User: The target is an SRPBCC family protein from Actinomycetes: MRTVETSATLHAQPDEIWKVIGNPLRWGEWLVIHKSWKTDVPEALETGVTATAAATVMNMPITIDWTFDEVDRFRSIALSGTTRAAVTLALDIRLRAQGATTGVDVVARINGGMIDGPMGGVFAKSIVGALDKSLAKMGALSA

The starting antibody Fv, with heavy (HC) and light (LC) chains each numbered sequentially, is: VH: QVQLQESGPELVKPGASVKISCKASGYIITHYYTSWVKQSNGKSLEWIGIILAAINYTNYNQKFKGKATLTVDQASSTAYMQLNSLTSEDSAVYYCVRKRFLEFYMDYWGQGTTLTVSS VL: DIVLTQSPSSIYASLGERVTLTCKASQDIGKLLNWFQQKPGKSPKTLIYRTSNLADGVPSRFSGGGSGQDYSLTISSLEFEDIGIYYCLQDKVFPLTFGGGTRLEIK

Backbone model:
Amino acid sequence: MRTVETSATLHAQPDEIWKVIGNPLRWGEWLVIHKSWKTDVPEALETGVTATAAATVMNMPITIDWTFDEVDRFRSIALSGTTRAAVTLALDIRLRAQGATTGVDVVARINGGMIDGPMGGVFAKSIVGALDKSLAKMGALSA
Amino acid sequence: QVQLQESGPELVKPGASVKISCKASGYIITHYYTSWVKQSNGKSLEWIGIILAAINYTNYNQKFKGKATLTVDQASSTAYMQLNSLTSEDSAVYYCVRKRFLEFYMDYWGQGTTLTVSS
Amino acid sequence: DIVLTQSPSSIYASLGERVTLTCKASQDIGKLLNWFQQKPGKSPKTLIYRTSNLADGVPSRFSGGGSGQDYSLTISSLEFEDIGIYYCLQDKVFPLTFGGGTRLEIK
């Protein structure tokens, strides 16, 4: 298993950010790894929602079956994903109100498959880079 | 159908170079690893290296660094292995192999290219 | 480099017998072990990946197991088409390495 973390300070309030990240239909606008939904998704995230996504990691297409394990409106999203291979993902996105700004923390946990083999470091580095870019896009959309 | 079609047998002199091709059909070649394997004396298998063209990544067995160069041409859907400074020890059958990105499984093998290096 | 030691080097067995091949790694490879079959005059064919997952089209009489340094391939009921050489490969660290092979013959 490998854990990667990144964070950013966004010039927006938590409810403004939530209009972006809390609506799965908008995930293609900010989440770099996300390409499209293969299943129907709601306009507002809820705990227990499941959905299948087409995603791209390291310029490679993958399919992810997401479960939204916990959705705390304006505060956090926790989700777990299973690929068509032996790789599993967990994402935790947390919003911290800081007055005029919001701190956004992302923790990703990646387990199995290529993380356990000789390409694991390259894969983890790619995920960190994608999450950094995703936070930048999230900030631009919320401002 | 997925298929890897390698170039035909090669008979070459010591010191020469050879470029073995591996034509991929039935899939997008840049979306998979292509690995190369040497089989000596009809039994001994050695991993030469791997290429993932989608991210411009290669890794070589140290034993083959400087000997082998791996490339992929997406337009022709063909992987290549160039072998330099050939000696009789390079006489072998060479296989290209498709390897899945996340599953770490070599699922399709080429038919093999026989290389004979004779003085 | 990780050394894979296969045993036995040769097996002579009758049709319908249960056959077990072993592959021992010089260090823990975390179940990242694959098995290949090479029939006479043919290229290798993948049988099992990551210790126990059957490759597409492989008969259910083949099974794999093990952990750490010790791995096995079992053929529950030997058939004529199973003649050939069987190789293991570790995919834990570069360089990837093969075992020396086990030759399977039928009487």

Advisor: Every structure and effect on binding here is a computed prediction, presumably reasonable but not measured.

User: Does HC I55F weaken the interaction with the target?

Advisor: Yes, it is predicted to weaken it greatly. HC Ile55, in CDR-H2, rests against the target's Met58. With phenylalanine there, the antibody cannot be placed reliably on the target. The rigid ring may be too bulky, though there are no new contacts to confirm that. The starting design remains the incumbent.

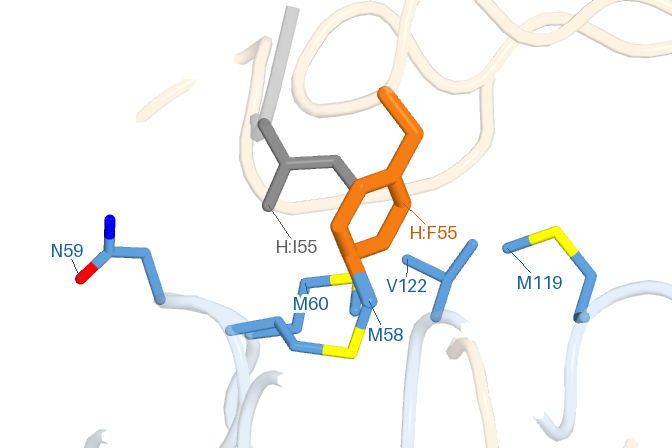
HC I55F near target Met58, Asn59 and Val122, with the old side chain gray, the new one orange and target residues blue. These views use one predicted model apiece and draw its polar contacts as dashes; some don't hold up in repeat predictions, and the text doesn't count them.

User: Any binding benefit from HC I55V/F101L/F104I?

Advisor: None. It is a large predicted liability, with no dependable binding position. In the incumbent's CDR-H3, HC Phe101 meets target Met58, Met60, Ile62, Met114 and Phe123, while HC Phe104 meets Met114 and Pro118. Shrinking both along with HC Ile55 plausibly removes too much hydrophobic surface, but no single replacement can be blamed.

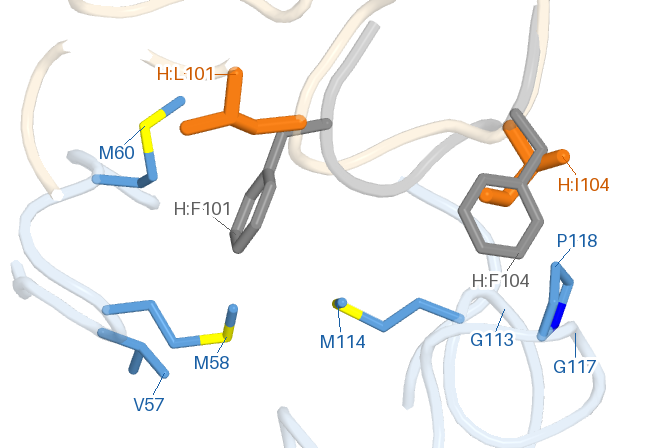
HC F101L/F104I laid onto the incumbent's pose, near target Met58, Met60, Met114 and Pro118.

User: Is binding gained or reduced with HC Y33E?

Advisor: Gained, in the prediction, and this design becomes the incumbent. HC Tyr33, in CDR-H1, lies against target Met119. Glutamate only grazes Met60 and Met119, and HC His31 loses its contact with target Met60. These sparser contacts do not explain the gain.

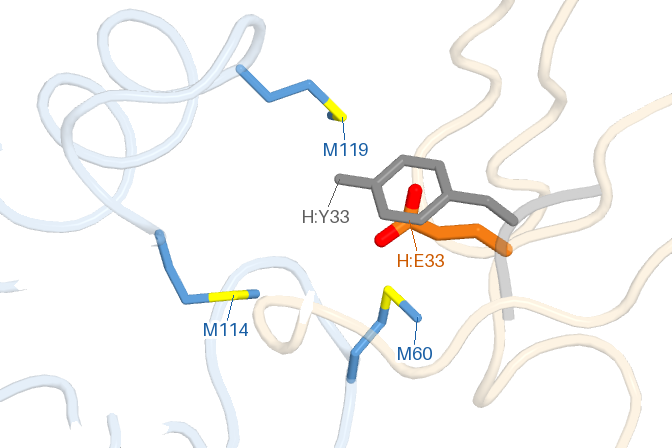
HC Y33E beside target Met60, Met114 and Met119.

User: True or false: LC F94W would outperform the incumbent in binding.

Advisor: False, it is expected to underperform badly. LC Phe94, in CDR-L3, sits against target Pro118 and Met119, whereas the tryptophan design has no trustworthy placement. The larger ring may be hard to accommodate among its present neighbors.

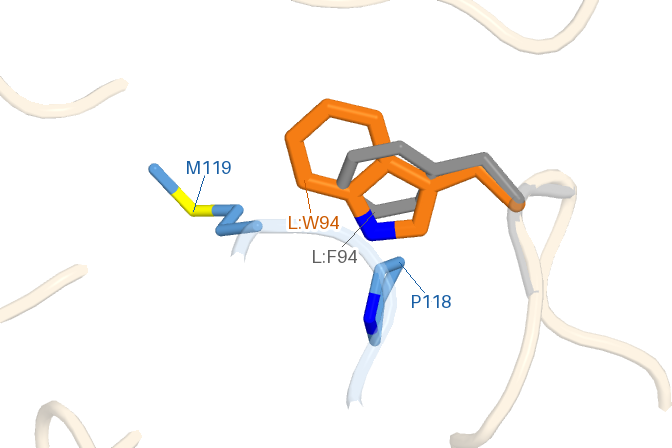
LC F94W laid onto the incumbent's pose, beside target Pro118 and Met119.

User: Is LC L32V worth synthesizing if my goal is tighter binding?

Advisor: No, it is predicted to bind worse. LC Leu32, in CDR-L1, brushes target Gly113, Asp116 and Gly117. The shorter valine makes no lasting contact, although HC Phe101 picks up target Val57. Reaching this target loop seems to matter, even when the touch is light.

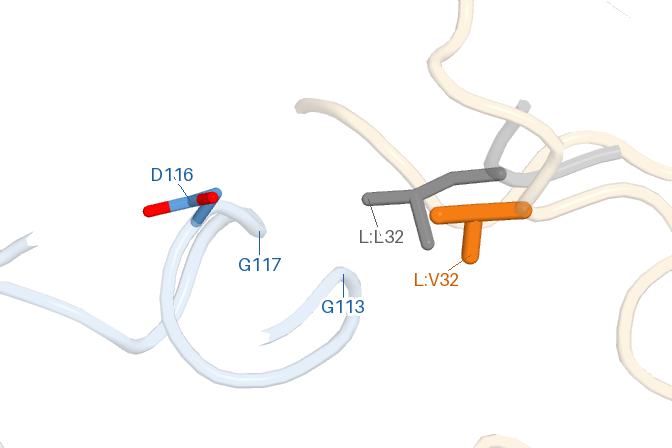
LC L32V near target Gly113, Asp116 and Gly117.

User: How does HC T30S/L52I with LC F94A fare against the incumbent?

Advisor: It fares far worse in the prediction, and its position on the target is uncertain. In the incumbent, HC Thr30 skims target Asn59 and Met60, HC Leu52 leans on Met60, and LC Phe94 covers Pro118 and Met119. Losing that ring could be costly, as could the altered branching at HC position 52, but the effects cannot be separated.

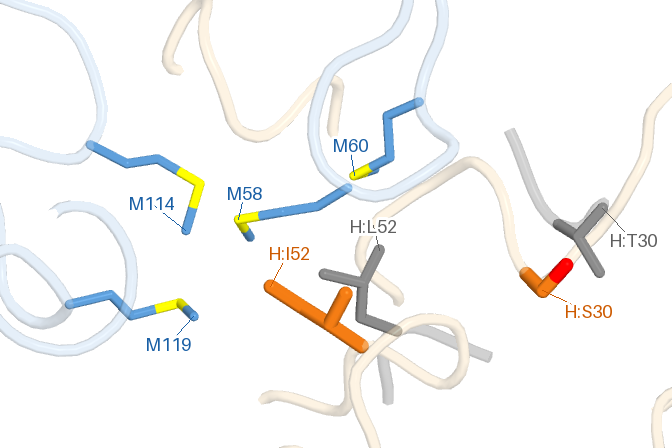
HC T30S/L52I near target Met58, Met60, Met114 and Met119.

User: Does HC A54S weaken the interaction?

Advisor: No, the modelled interaction tightens, and A54S joins HC Y33E in the incumbent. HC Ala54, in CDR-H2, touches target Asn59 and hydrogen bonds to it through its own backbone. Serine keeps both interactions, adds a hydrogen bond to the backbone of target Met58 and contacts Met60. HC Leu52 also gains target Met119, and HC Leu102 gains Val87. The small hydroxyl probably helps by pairing with a polar backbone group amid hydrophobic side chains.

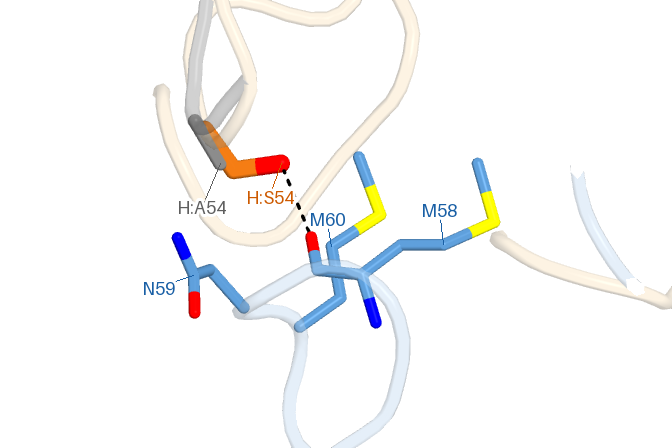
HC A54S beside target Met58, Asn59 and Met60.

User: Any binding benefit from HC Y57G/L102I/F104L?

Advisor: None. The prediction makes it a severe liability. In the incumbent, HC Tyr57 contacts target Met119 and Val122; HC Leu102 contacts Val87, Met114 and Phe123; and HC Phe104 contacts Gly113, Met114 and Gly117. The new design yields no reliable complex. Removing two aromatic rings while reshaping the leucine may strip away too much packing.

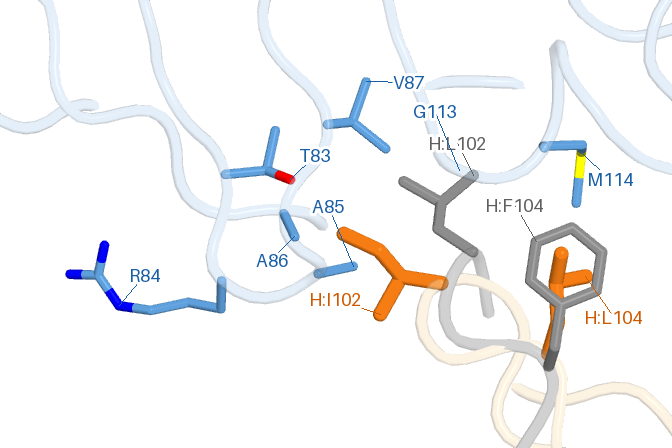
HC L102I/F104L laid onto the incumbent's pose, near target Ala85, Val87, Gly113 and Met114.

User: With HC Ser54 now present, is binding gained or reduced with LC F94W?

Advisor: Sharply reduced, according to the prediction. LC Trp94 meets target Pro118 and Met119 as phenylalanine does, but contacts shift elsewhere. HC Ser54 loses its backbone hydrogen bond to target Asn59 and its contact with Met60, and HC Phe104 loses Gly117. New contacts from HC Phe101, HC Leu102 and LC Arg50 to target Phe123, Ile62 and Ala85, respectively, apparently do not compensate.

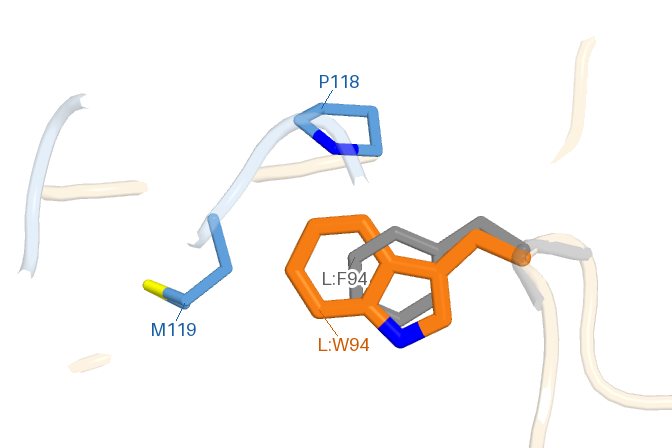
LC F94W beside target Pro118 and Met119, with the incumbent laid onto the new pose.

User: True or false: HC F101L would outperform the incumbent.

Advisor: False, it is predicted to underperform. HC Phe101 spans target Val57, Met58, Met60, Ile62 and Met114. Leucine keeps only Met60 and Met114 while adding Met119. HC Leu52 loses target Met60 and Met119, and HC Ser54 loses Met60. The broad ring seems to fill this hydrophobic patch better and may steady neighboring contacts.

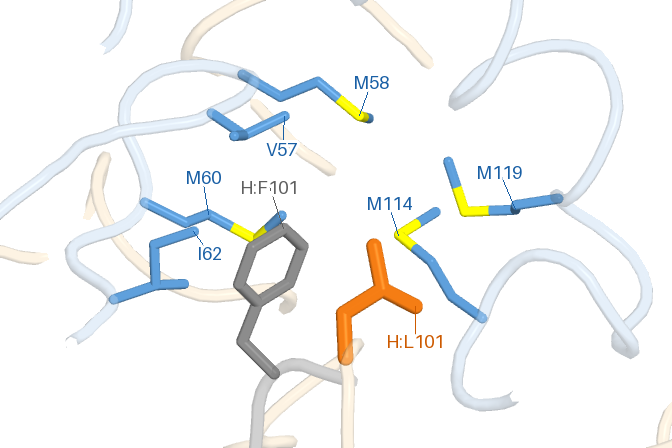
HC F101L among target Val57, Met58, Met60, Ile62, Met114 and Met119.

User: Is HC Y57G alone worth synthesizing for tighter binding?

Advisor: No, it is expected to bind far worse. HC Tyr57, in CDR-H2, lies on the target's helical Met119 and Val122, while glycine holds no stable contact. HC Ser54 also loses its backbone hydrogen bond to target Asn59 and its packing against Asn59 and Met60. Despite some added contacts from CDR-H3 and LC Arg50, the tyrosine appears important for seating CDR-H2.

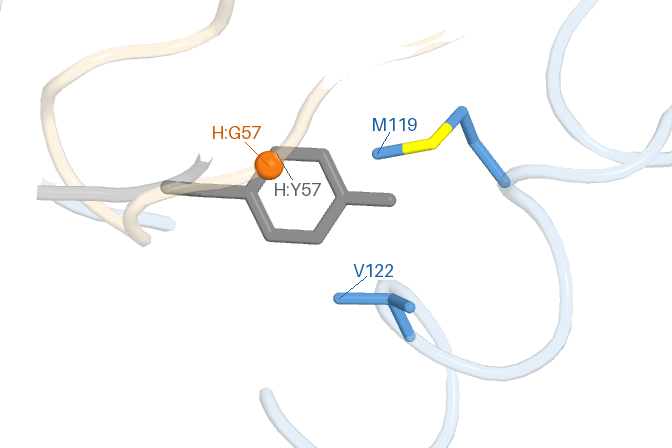
HC Y57G beside target Met119 and Val122.

User: How does HC E33F/L52V with LC F94W fare against the incumbent?

Advisor: It fares far better in the prediction, and all three replacements enter the incumbent. HC Glu33 only grazes target Met60, Met114 and Met119, whereas phenylalanine settles against Met58, Met60 and Met114. HC Leu52 presses on target Met60 and Met119, while valine just brushes them and Met58. LC Trp94 retains target Pro118 and Met119. CDR-H3 adjusts too: HC Phe101 gains target Phe123, HC Leu102 trades packing against Met114 for Ile62 and Thr83, and HC Phe104 loses Gly113 and Gly117.

Aromatic rings suit flexible methionine side chains, and the smaller valine may make room for the larger residues. Since LC F94W alone does badly in both earlier settings, context seems to matter, but no one replacement can take the credit.

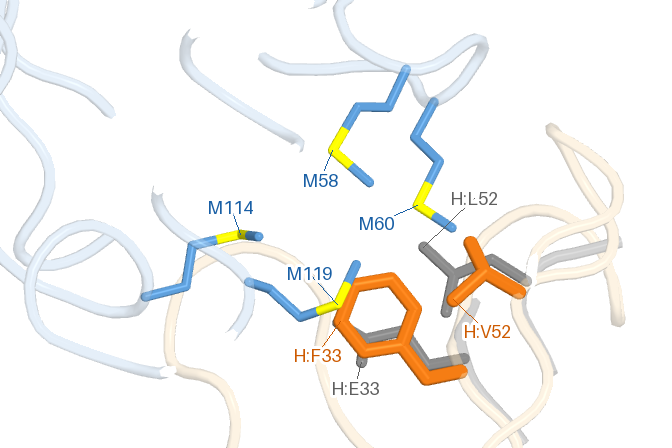
HC E33F/L52V among target Met58, Met60, Met114 and Met119.

User: Does HC L102K weaken the interaction?

Advisor: Yes, the computed interaction is much weaker. HC Leu102, in CDR-H3, nestles against target Ile62, Thr83, Ala85 and Val87 and shares a backbone-to-backbone hydrogen bond with Met114. Lysine keeps only Ala85. HC Phe101 also loses target Met58, and HC Phe104 loses Pro118. A charge is probably unwelcome in this largely nonpolar site.

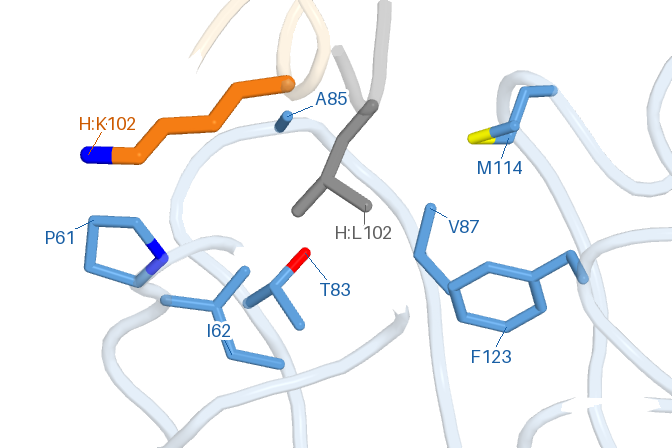
HC L102K near target Ile62, Thr83, Ala85, Val87 and Met114.

User: Any binding benefit from HC L102Y?

Advisor: None. It is a predicted liability. Tyrosine preserves leucine's backbone hydrogen bond with target Met114 and its contacts with Ile62 and Thr83, but exchanges Ala85 and Val87 for Arg84. That partial fit may be why it costs less than lysine yet falls short of the compact leucine.

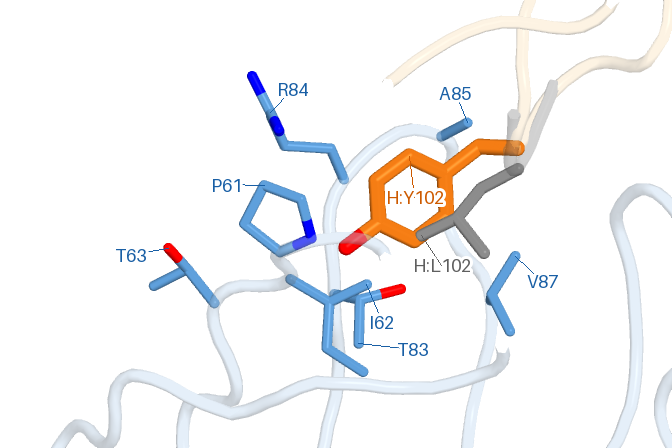
HC L102Y near target Ile62, Thr83, Arg84, Ala85 and Val87.

User: Is binding gained or reduced with HC I55M?

Advisor: Neither; predicted binding is about unchanged, so the incumbent stays. HC Ile55 contacts target Met58 and Asn59, while methionine contacts Met58 and Val122. This looks like an even trade, with a flexible hydrophobic chain fitting where the earlier phenylalanine may not.

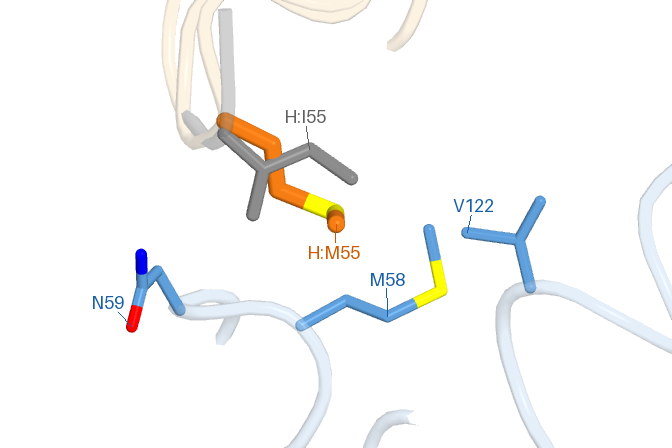
HC I55M beside target Met58, Asn59 and Val122.

User: True or false: HC Y32L/I55T/L102Y would outperform the incumbent.

Advisor: False, it is expected to fall far behind. HC Tyr32 lightly touches target Met60, a contact leucine does not sustain. HC Thr55 keeps target Met58 but drops Asn59, and HC Tyr102 meets only Arg84, without the backbone bond to Met114. HC Phe33 also loses target Met58, and HC Ser54 loses Met60 and its bond to Asn59. HC L102Y is harmful alone, and the other replacements seem to compound the damage.

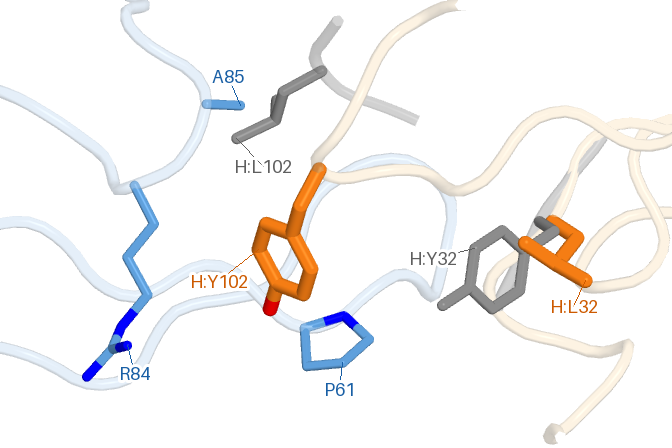
HC Y32L/L102Y near target Pro61, Arg84 and Ala85, with the incumbent laid onto the new pose.

User: Is LC L32R worth synthesizing if I want tighter binding?

Advisor: Probably not; modelled binding looks unchanged, and the incumbent stays. LC Leu32 rests on target Asp116. Arginine keeps that contact, adds Gly117 and hydrogen bonds to the backbone of Gly113. The cost of desolvating and ordering a long, charged side chain may cancel those additions.

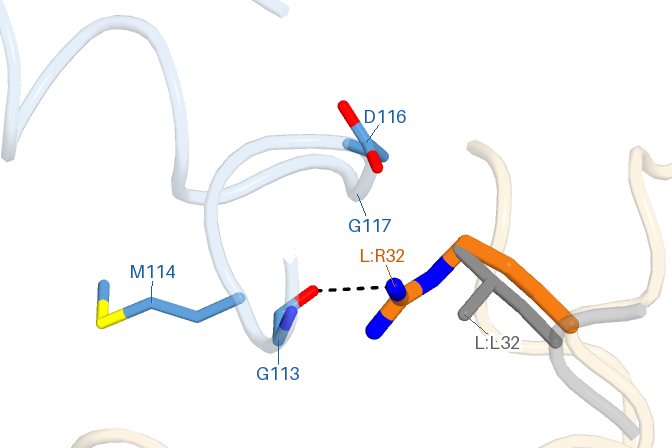
LC L32R near target Gly113, Asp116 and Gly117.

User: Which design is best overall?

Advisor: The one carrying HC Y33F/L52V/A54S and LC F94W, which is predicted to bind far better than the start and has a confidently modelled interface: VH: QVQLQESGPELVKPGASVKISCKASGYIITHYFTSWVKQSNGKSLEWIGIIVASINYTNYNQKFKGKATLTVDQASSTAYMQLNSLTSEDSAVYYCVRKRFLEFYMDYWGQGTTLTVSS VL: DIVLTQSPSSIYASLGERVTLTCKASQDIGKLLNWFQQKPGKSPKTLIYRTSNLADGVPSRFSGGGSGQDYSLTISSLEFEDIGIYYCLQDKVWPLTFGGGTRLEIK

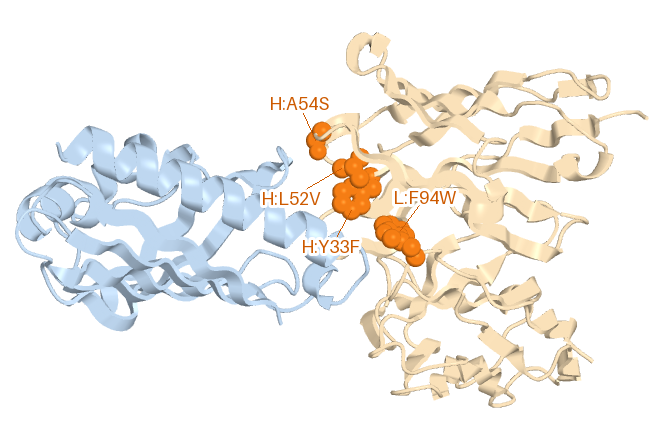
The whole final complex, with the target pale blue, the binder pale orange, and the HC Y33F/L52V/A54S and LC F94W side chains as orange spheres.

User: What does this target want from a binder?

Advisor: The predictions favor hydrophobic coverage of its Met58, Met60, Met114 and Met119, supported by hydrogen bonds to its backbone. Single replacements argue for aromatic rings at HC Phe101 and HC Tyr57, a compact nonpolar side chain at HC Leu102, and a small hydrogen bond donor at HC Ser54. HC Phe33, HC Val52 and LC Trp94 are favored as a set. HC Phe104 also covers the target's Met114, Pro118 and Met119, though no design isolates its contribution.

HC position 55 accepts isoleucine or methionine, and LC position 32 accepts leucine or arginine, both long enough to reach target Asp116. The predictions disfavor shrinking HC Tyr57, HC Phe101 or LC Leu32, placing phenylalanine at HC position 55, putting lysine or tyrosine at HC position 102, and introducing LC Trp94 without its accompanying replacements.